The starting design is a 93-residue minibinder directed at Immunity protein 35 from Actinomycetes.

Target sequence, possibly a single domain of the protein: MLPAEFRGRPRPREVVEVVEMTDLVRSWREEISRLDPRLRELVITADHGDFWHLSFDLGEVSHEAISGDLETFAFVDETGYFEDEVPAAGVPQRVVQLFA

Starting binder: MRRLVKTVEANGEEYEIWIRVILGRYEEEDVTYVSGGSVMFLVLFPVGSKKGILLAYKNFPPGTTEEEIEEAMDEIAEIAEENAEEIAKEALQ

In silico complex, binder last:
């Protein structure tokens, strides 16, 4: 079970970081949909509390990732799965694998 | 911050127990850092893999120093080292 602390809380962010995060999430959504059309309805949520905290949700299934810098990501989910050092470009393939 | 705690064998394969700390940061424009919250993971990896099993975690509040985090890492490392085989067996079941 993932700790609630991974979900972060909304915090003020610089406009530049919000724009960069929005672009990254949009790029990921496009690539995920290309790789697996079943994930077209996937919801991606991103919050920057103490870390960048990401949630990938499809129905009742959720997978989460955290990052200190948006360059590499650690996936941690409720089954106890842990995968570290995933580069930003590799996130779509990992998400597809996690929802397969 | 990463620290190998111990290598153990389970089910005919070798695994490593690692501590991984992800430091939270809060930057001020005057270049003064205020430490954000951090999280420490205890993880079991097959040797040579970045895909593992989360064993435990601990959150640190904002303001926790790196020295304090290292002390917590020492404490968890001692416990994990003493109980490594048991922890790995339970996680792999």
């Amino acid at each position: 079970m993932l700790p609630a602390e991974f979900r972060g809380r909304p915090r003020p962010r610089e406009v530049v970081e919000v724009v960069e995060m929005t672009d990254l999430v949009r790029s990921w959504r496009e690539e995920i949909s290309r790789l697996d059309p079943r994930l077209r309805e996937l919801v991606i949520t991103a919050d920057h509390g103490d870390f960048w905290h990401l949630s990938f949700d499809l129905g009742e299934v959720s997978h989460e990732a955290i990052s200190g810098d948006l360059e590499t990501f650690a996936f941690v989910d409720e089954t106890g799965y842990f995968e570290d050092e995933v580069p930003a470009a590799g996130v779509p393939q990992r998400v597809v694998q996690l929802f397969a | 911050m990463r620290r190998l705690v111990k290598t153990v064998e389970a089910n005919g394969e070798e695994y490593e127990i690692w501590i991984r700390v992800i430091l939270g940061r809060y930057e001020e424009e005057d270049v003064t850092y205020v430490s954000g919250g951090s999280v420490m993971f205890l993880v079991l990896f097959p040797v040579g893999s970045k895909k593992g099993i989360l064993l435990a975690y601990k959150n640190f509040p904002p303001g926790t120093t790196e020295e304090e985090i290292e002390e917590a890492m020492d404490e968890i490392a001692e416990i994990a080292e003493e109980n490594a085989e048991e922890i790995a067996k339970e996680a792999l079941q």

All structures and binding outcomes here are computed, with no experiment behind them.

The binder's fourth strand lies along the target's G80–D84 segment, with binder K50, G52 and L54 making backbone hydrogen bonds to target D84, F82 and G80, respectively. Binder F41, V43, F45 and L54 gather around target F82, while binder I22 and F41 meet target I66. Salt bridges join binder R20 to target D84, and binder R2 and K50 to target E85. Each round tests substitutions in the binder against the incumbent, the best design so far.

Round 1 tests V43M/Y57V. V43 rests against target F82, and Y57 grazes target P3 and E5. The complex is predicted to hold less tightly than the starting one, and the variant cannot be placed reliably. Methionine may fit poorly where compact valine sat, though the lost tyrosine could also matter.

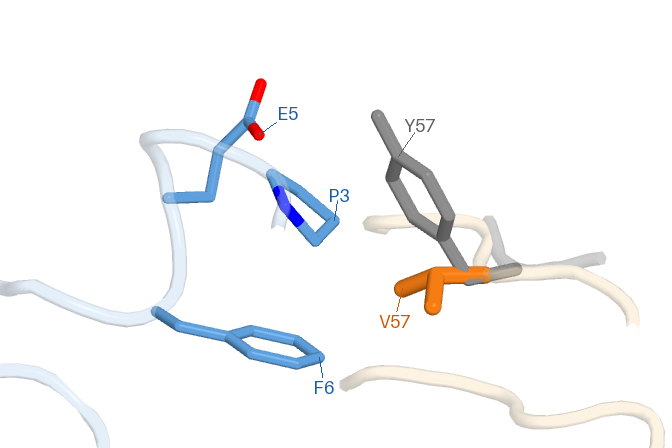
Y57V overlaid on the earlier pose near target P3, E5 and F6, with the old side chain gray, the new one orange and target residues blue. Throughout, dashed lines are the polar contacts of just the one model drawn; a bond that most other predictions lack is treated as absent in the text.

Round 2 makes S38E/G52A. S38 brushes target F51, and G52 bonds to the backbone of target F82. Predicted engagement fades, and the binding mode becomes uncertain. Even a methyl group may crowd the paired strands, although glutamate is also an awkward neighbor for an aromatic ring.

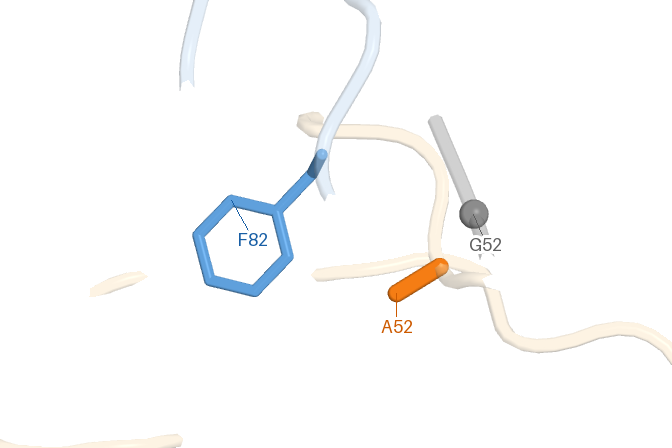
G52A overlaid on the earlier pose beside target F82.

G52V/I53F, in round 3, alters the same glycine and its neighbor, which lightly contacts target G80 and F82. The calculation suggests poorer binding and yields no dependable pose. Both substitutions add bulk along the pairing strand, and either could obstruct it.

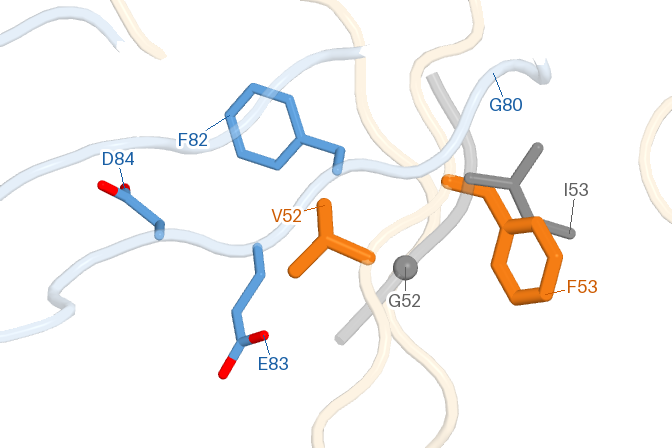
G52V/I53F overlaid on the earlier pose near target G80, F82, E83 and D84.

Round 4 returns to that isoleucine with I53Q/N59D; N59 lies against target E5. In this model, the pair leaves the binder better at binding and becomes the incumbent. The pose shifts: Q53 sits against target G80 and hydrogen-bonds to its backbone, D59 makes no lasting contact, and binder R2 gains a salt bridge to target D84. An amide can bond to exposed backbone as isoleucine cannot, a plausible source of the gain, though its share is not isolated.

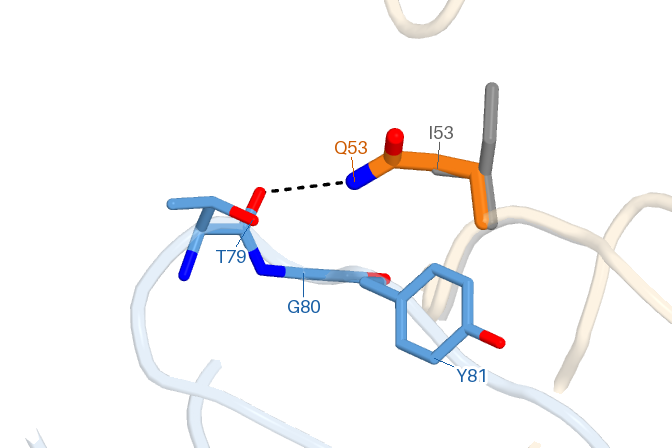
I53Q near target T79, G80 and Y81, with the old binder overlaid on the new pose.

Round 5 introduces I22D/I87R. I22 leans on target I66, whereas the helical I87 has no regular target contact. The complex is predicted to be far weaker, with no reliable placement. Aspartate probably spoils a hydrophobic contact by putting charge against it, and arginine could separately disturb the binder's helix.

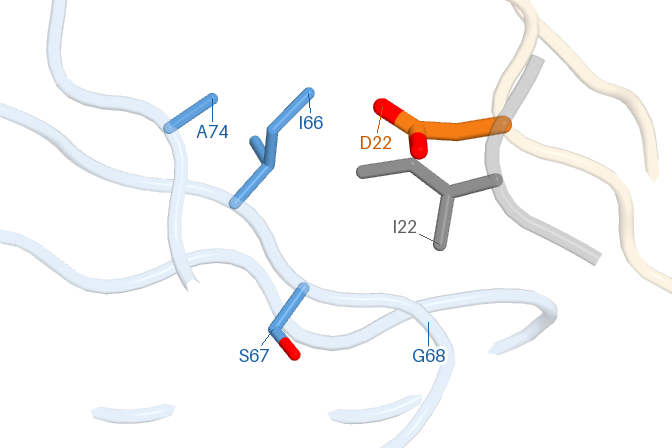
I22D near target I66, S67, G68 and A74.

S38R/I87M, in round 6, revisits the serine beside target F51 and the same helical isoleucine. Modelled engagement weakens. The pose moves, but R38 still only skims target F51 and M87 makes no lasting contact, so the contacts leave the loss unexplained.

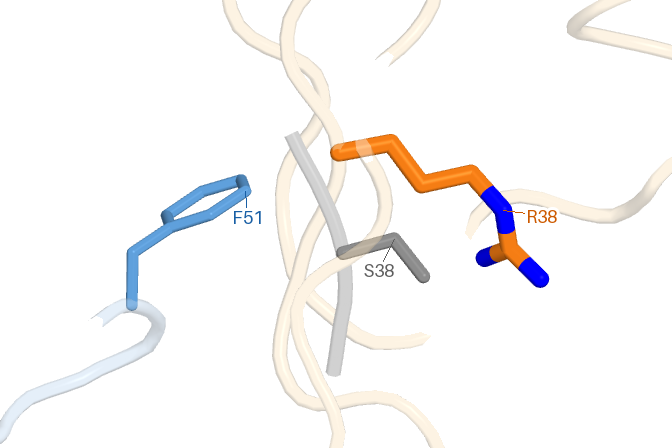
S38R beside target F51.

Round 7 tries R20M/L23H. R20 lies against target D84 and forms a salt bridge with it, while L23 grazes target G68. The calculation points to much poorer binding and an unresolved pose. Methionine preserves much of arginine's length but cannot pair with a carboxylate, a likely cost, though histidine may contribute.

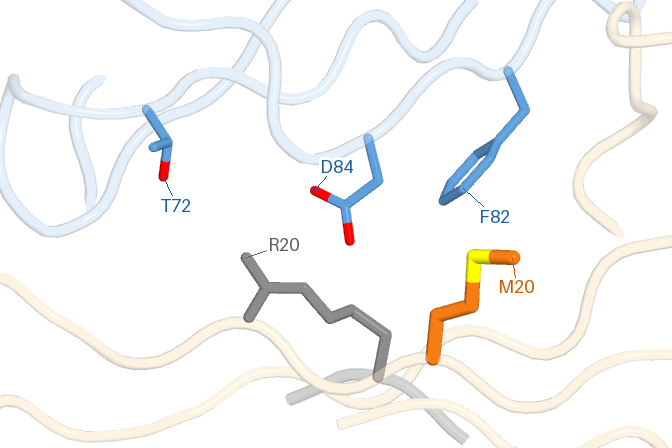
R20M near target T72, F82 and D84.

Round 8 makes K51E/L54Y. K51 rests on target E83, and L54 contacts target G80 and F82 while bonding to the former's backbone. The binder is predicted to be much worse at binding, and its position is uncertain. Glutamate would bring negative charge to an acidic segment, and tyrosine may be too large for the leucine's place.

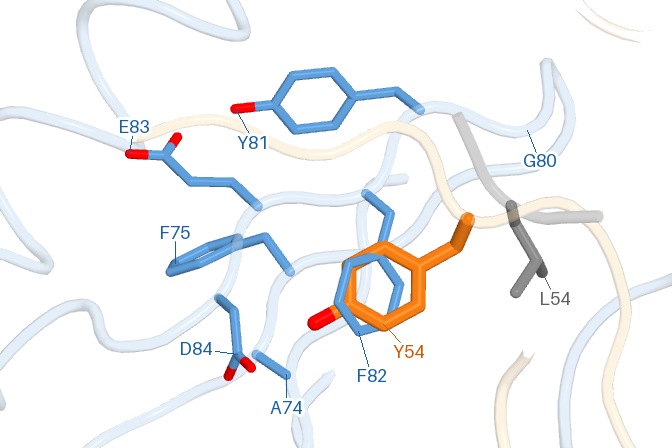
L54Y overlaid on the earlier pose near target A74, F75 and G80–D84.

G52M/D59Q, in round 9, replaces the glycine paired with target F82 and an aspartate with no stable target contact. The modelled complex is far less tight and has no trustworthy geometry. As with alanine and valine, a side chain at binder position 52 may keep the backbones apart, but the glutamine's effect cannot be separated out.

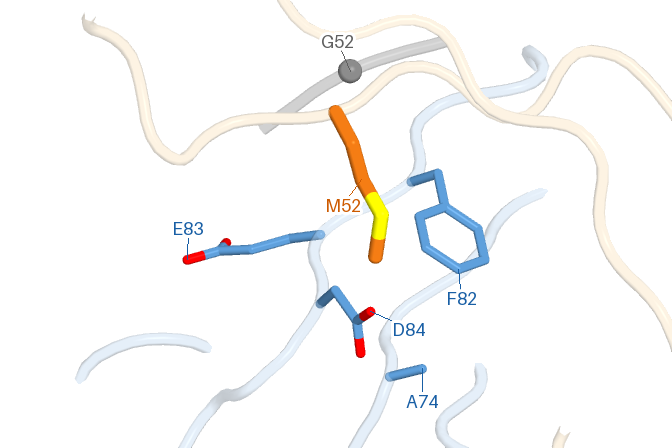
G52M overlaid on the earlier pose near target A74, F82, E83 and D84.

Round 10 tests Q53E/K58L. Q53 hydrogen-bonds to the backbone of target G80, and K58 has no persistent partner on the target. Predicted engagement falls sharply, leaving the pose undetermined. Glutamate has glutamine's shape but lacks its hydrogen-bond donor, and the two substitutions together make the binder more negative against an acidic target. Either effect could account for the loss.

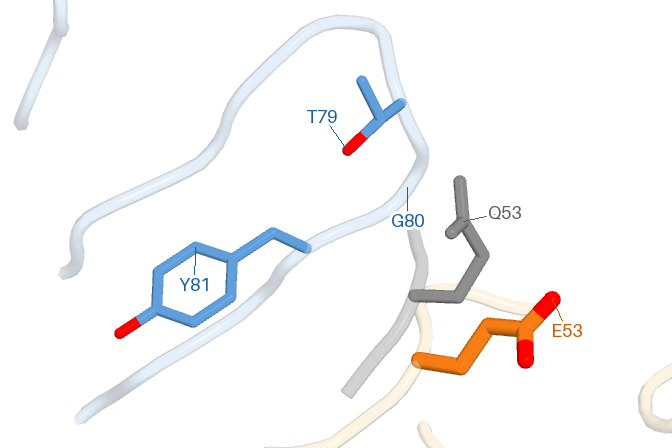
Q53E near target T79, G80 and Y81.

Round 11 makes L23V/A56S, at the leucine skimming target G68 and an alanine without regular target contact. The calculation suggests poorer binding. Neither position gains a partner, but the pose shifts and binder F41 meets target V76. Binder K50 loses its backbone bond to target D84 and its packing against target E85, and binder Q53 loses its bond to target G80. The loosened strand pairing probably outweighs the added hydrophobic contact.

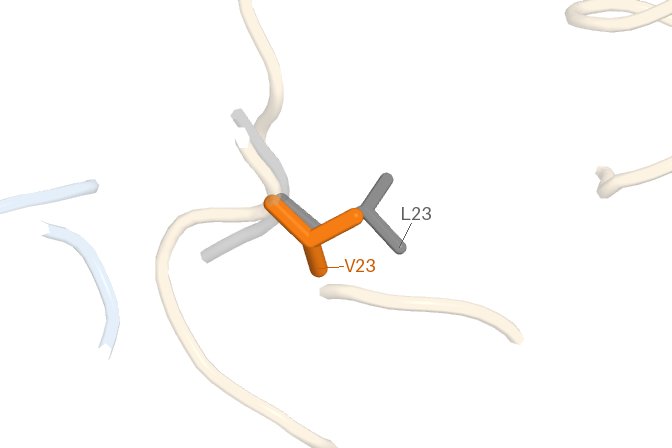
L23V, with no target residue near enough to be drawn.

L23D/L55E, in round 12, changes the same leucine and another that makes no consistent target contact. In this model, the binder is left far worse at binding and cannot be docked with confidence. Two new carboxylates may repel the acidic target or destabilize the binder's own strands.

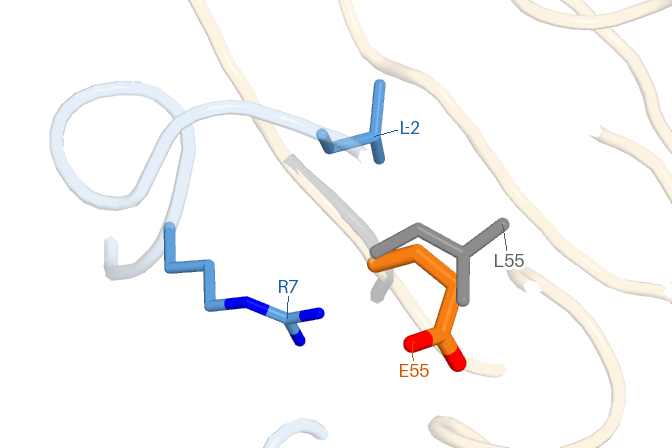
L55E overlaid on the earlier pose near target L2 and R7.

Round 13 introduces S38G/I76L. S38 lightly touches target F51, and the helical I76 has no lasting target contact. The complex is predicted to be tighter, and this variant becomes the incumbent. The pose shifts, yet G38 still only brushes target F51 and L76 gains no partner. The contacts offer no explanation, though altered backbone freedom or internal packing might help.

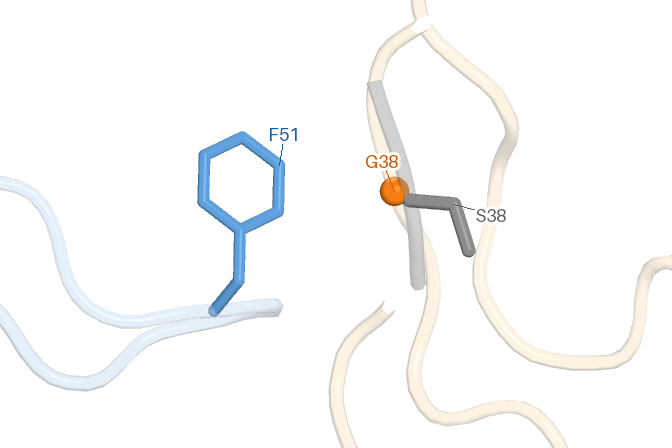
S38G beside target F51, with the old binder overlaid on the new pose.

Round 14 tests G52D/L54A, at the positions whose backbones bond to target F82 and G80. Computed engagement drops steeply, and no credible pose emerges. Aspartate adds bulk and negative charge where room seems scarce, while alanine removes most of the leucine's packing surface; both may cost.

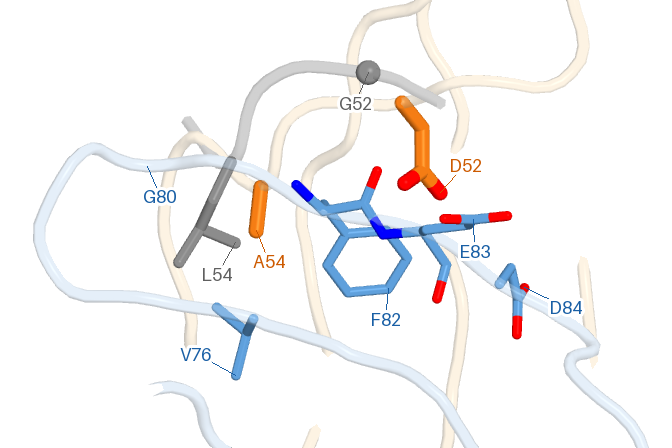
G52D/L54A overlaid on the earlier pose near target V76, G80, F82, E83 and D84.

K51Q/G52Q, in round 15, replaces the lysine against target E83 and the adjoining glycine. The calculation indicates much poorer binding, again with uncertain placement. Small, branched, long, acidic and polar replacements for G52 have now all accompanied predicted losses. Each came with a second substitution, here the removal of a positive charge, but crowding is the simplest common explanation.

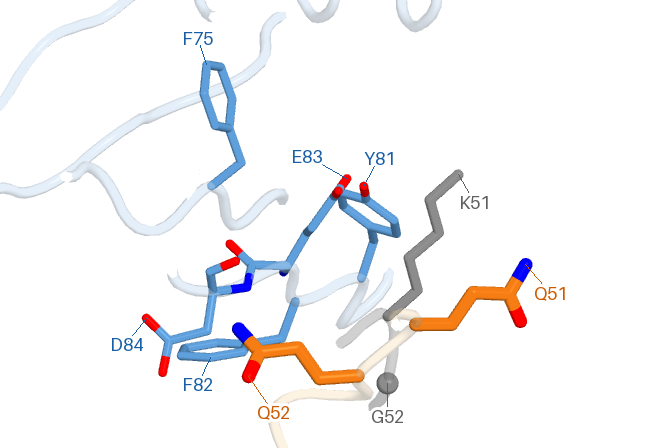
K51Q/G52Q overlaid on the earlier pose near target F75 and Y81–D84.

Round 16 makes L23A/F41Q. L23 grazes target G68, and F41 spans target I66 and F82. The modelled binder is much worse at binding and finds no dependable position. Glutamine is probably a poor stand-in for a ring joining two hydrophobic side chains. However, every replacement of L23 has also accompanied a decline, so the leucine may matter more than its light contact implies.

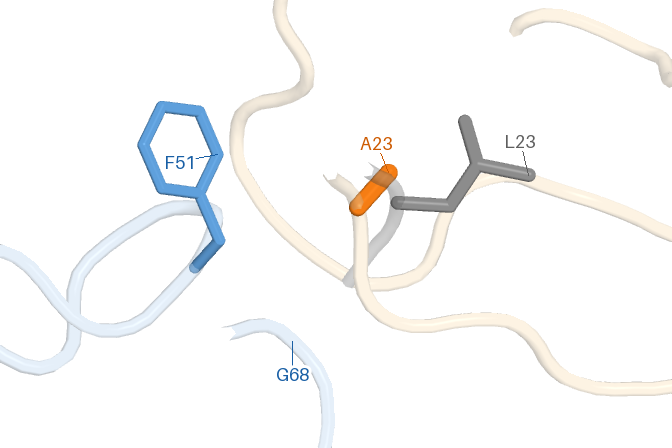
L23A overlaid on the earlier pose near target F51 and G68.

Round 17 tries A10V/W18R, in the first and second strands, where neither residue makes sustained contact with the target. The complex is predicted to hold more tightly, and the variant takes over as incumbent. The new side chains also lack target partners, but in the shifted pose binder M40 meets target F6, binder L42 meets target L2, and binder Q53 bonds to the backbone of target T79. The benefit therefore seems indirect, perhaps through a reseating of the sheet.

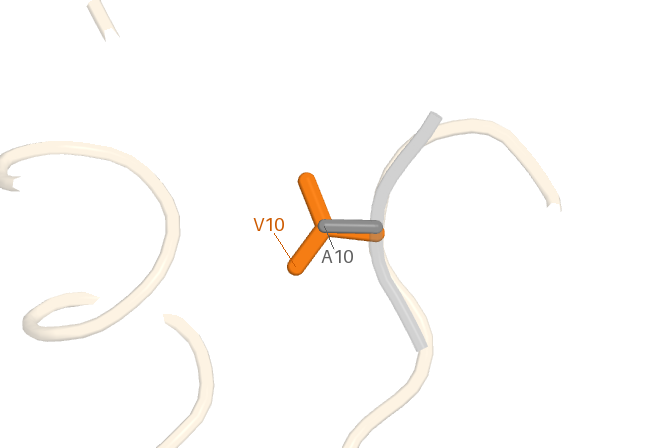
A10V, with the old binder overlaid on the new pose and no target residue within drawing range.

Round 18 introduces R2P/E82K. R2 forms salt bridges with target D84 and E85, while the binder's helical E82 has no regular target contact. Predicted engagement intensifies, and both substitutions pass into the incumbent. P2 merely grazes target D84, K82 finds no partner, and binder I79 loses a contact with target L2. These losses do not explain a gain. Proline may stiffen the terminus, or lysine may offset the lost positive charge, but the R2 bridges appear dispensable in this setting.

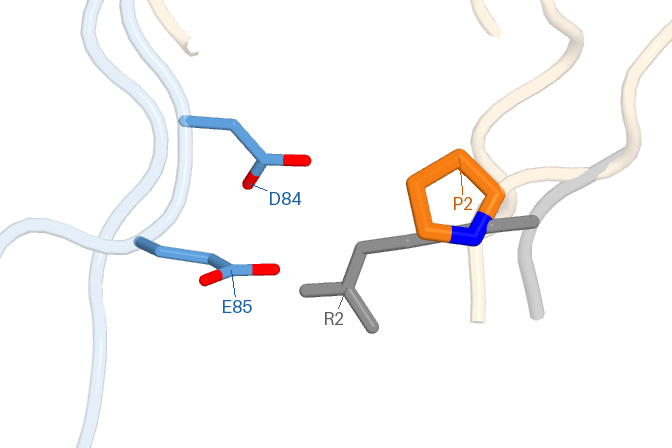
R2P near target D84 and E85.

Round 19 tests K51E/D59Q. K51 lies against target E83, and D59 makes no persistent target contact. The calculation suggests far poorer binding. E51 rests against target Y81 and E83, bringing two negative charges close together, while Q59 remains without a partner. Repulsion is the likely cause, consistent with the earlier K51E variant, although D59Q has also appeared only in designs that declined.

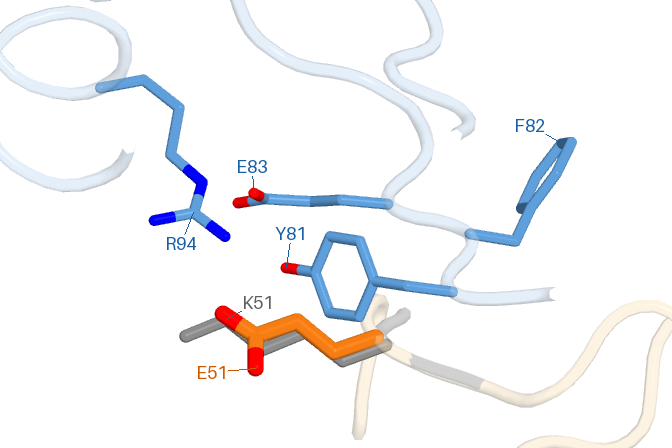
K51E near target Y81, F82, E83 and R94.

The best design overall is the incumbent from round 18, which carries R2P/A10V/W18R/S38G/I53Q/N59D/I76L/E82K. It is predicted to bind far better than the starting design, and its interface is modelled with confidence.

Final binder: MPRLVKTVEVNGEEYEIRIRVILGRYEEEDVTYVSGGGVMFLVLFPVGSKKGQLLAYKDFPPGTTEEEIEEAMDELAEIAEKNAEEIAKEALQ

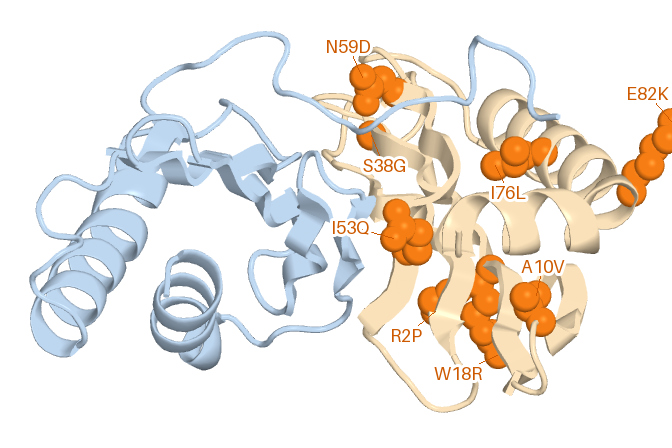
The final complex, with the target pale blue, the binder pale orange and side chains that differ from the start as orange spheres.

The predictions favor a binder that pairs a strand with the target's G80–D84 segment, through the backbones of binder K50, G52 and L54. They favor glycine at binder position 52, a neutral amide at 53 to bond with the backbone of target T79 and G80, and leucine at 54. Beside this strand, the preferred surface is hydrophobic: binder F41, V43 and F45 cover target F82, and binder I22, V39 and F41 cover target I66. Positive side chains suit the acidic end of the segment, with binder R20 at target D84, binder K50 at target E85 and binder K51 beside target E83.

Because substitutions were always paired, these preferences remain inferences. The predictions weigh against any side chain at binder position 52, acidic residues at 51 or 53, polar replacements for I22 or F41, and the loss of R20 or L23. Positions with little or no target contact remain worth varying, since several predicted gains came with changes there.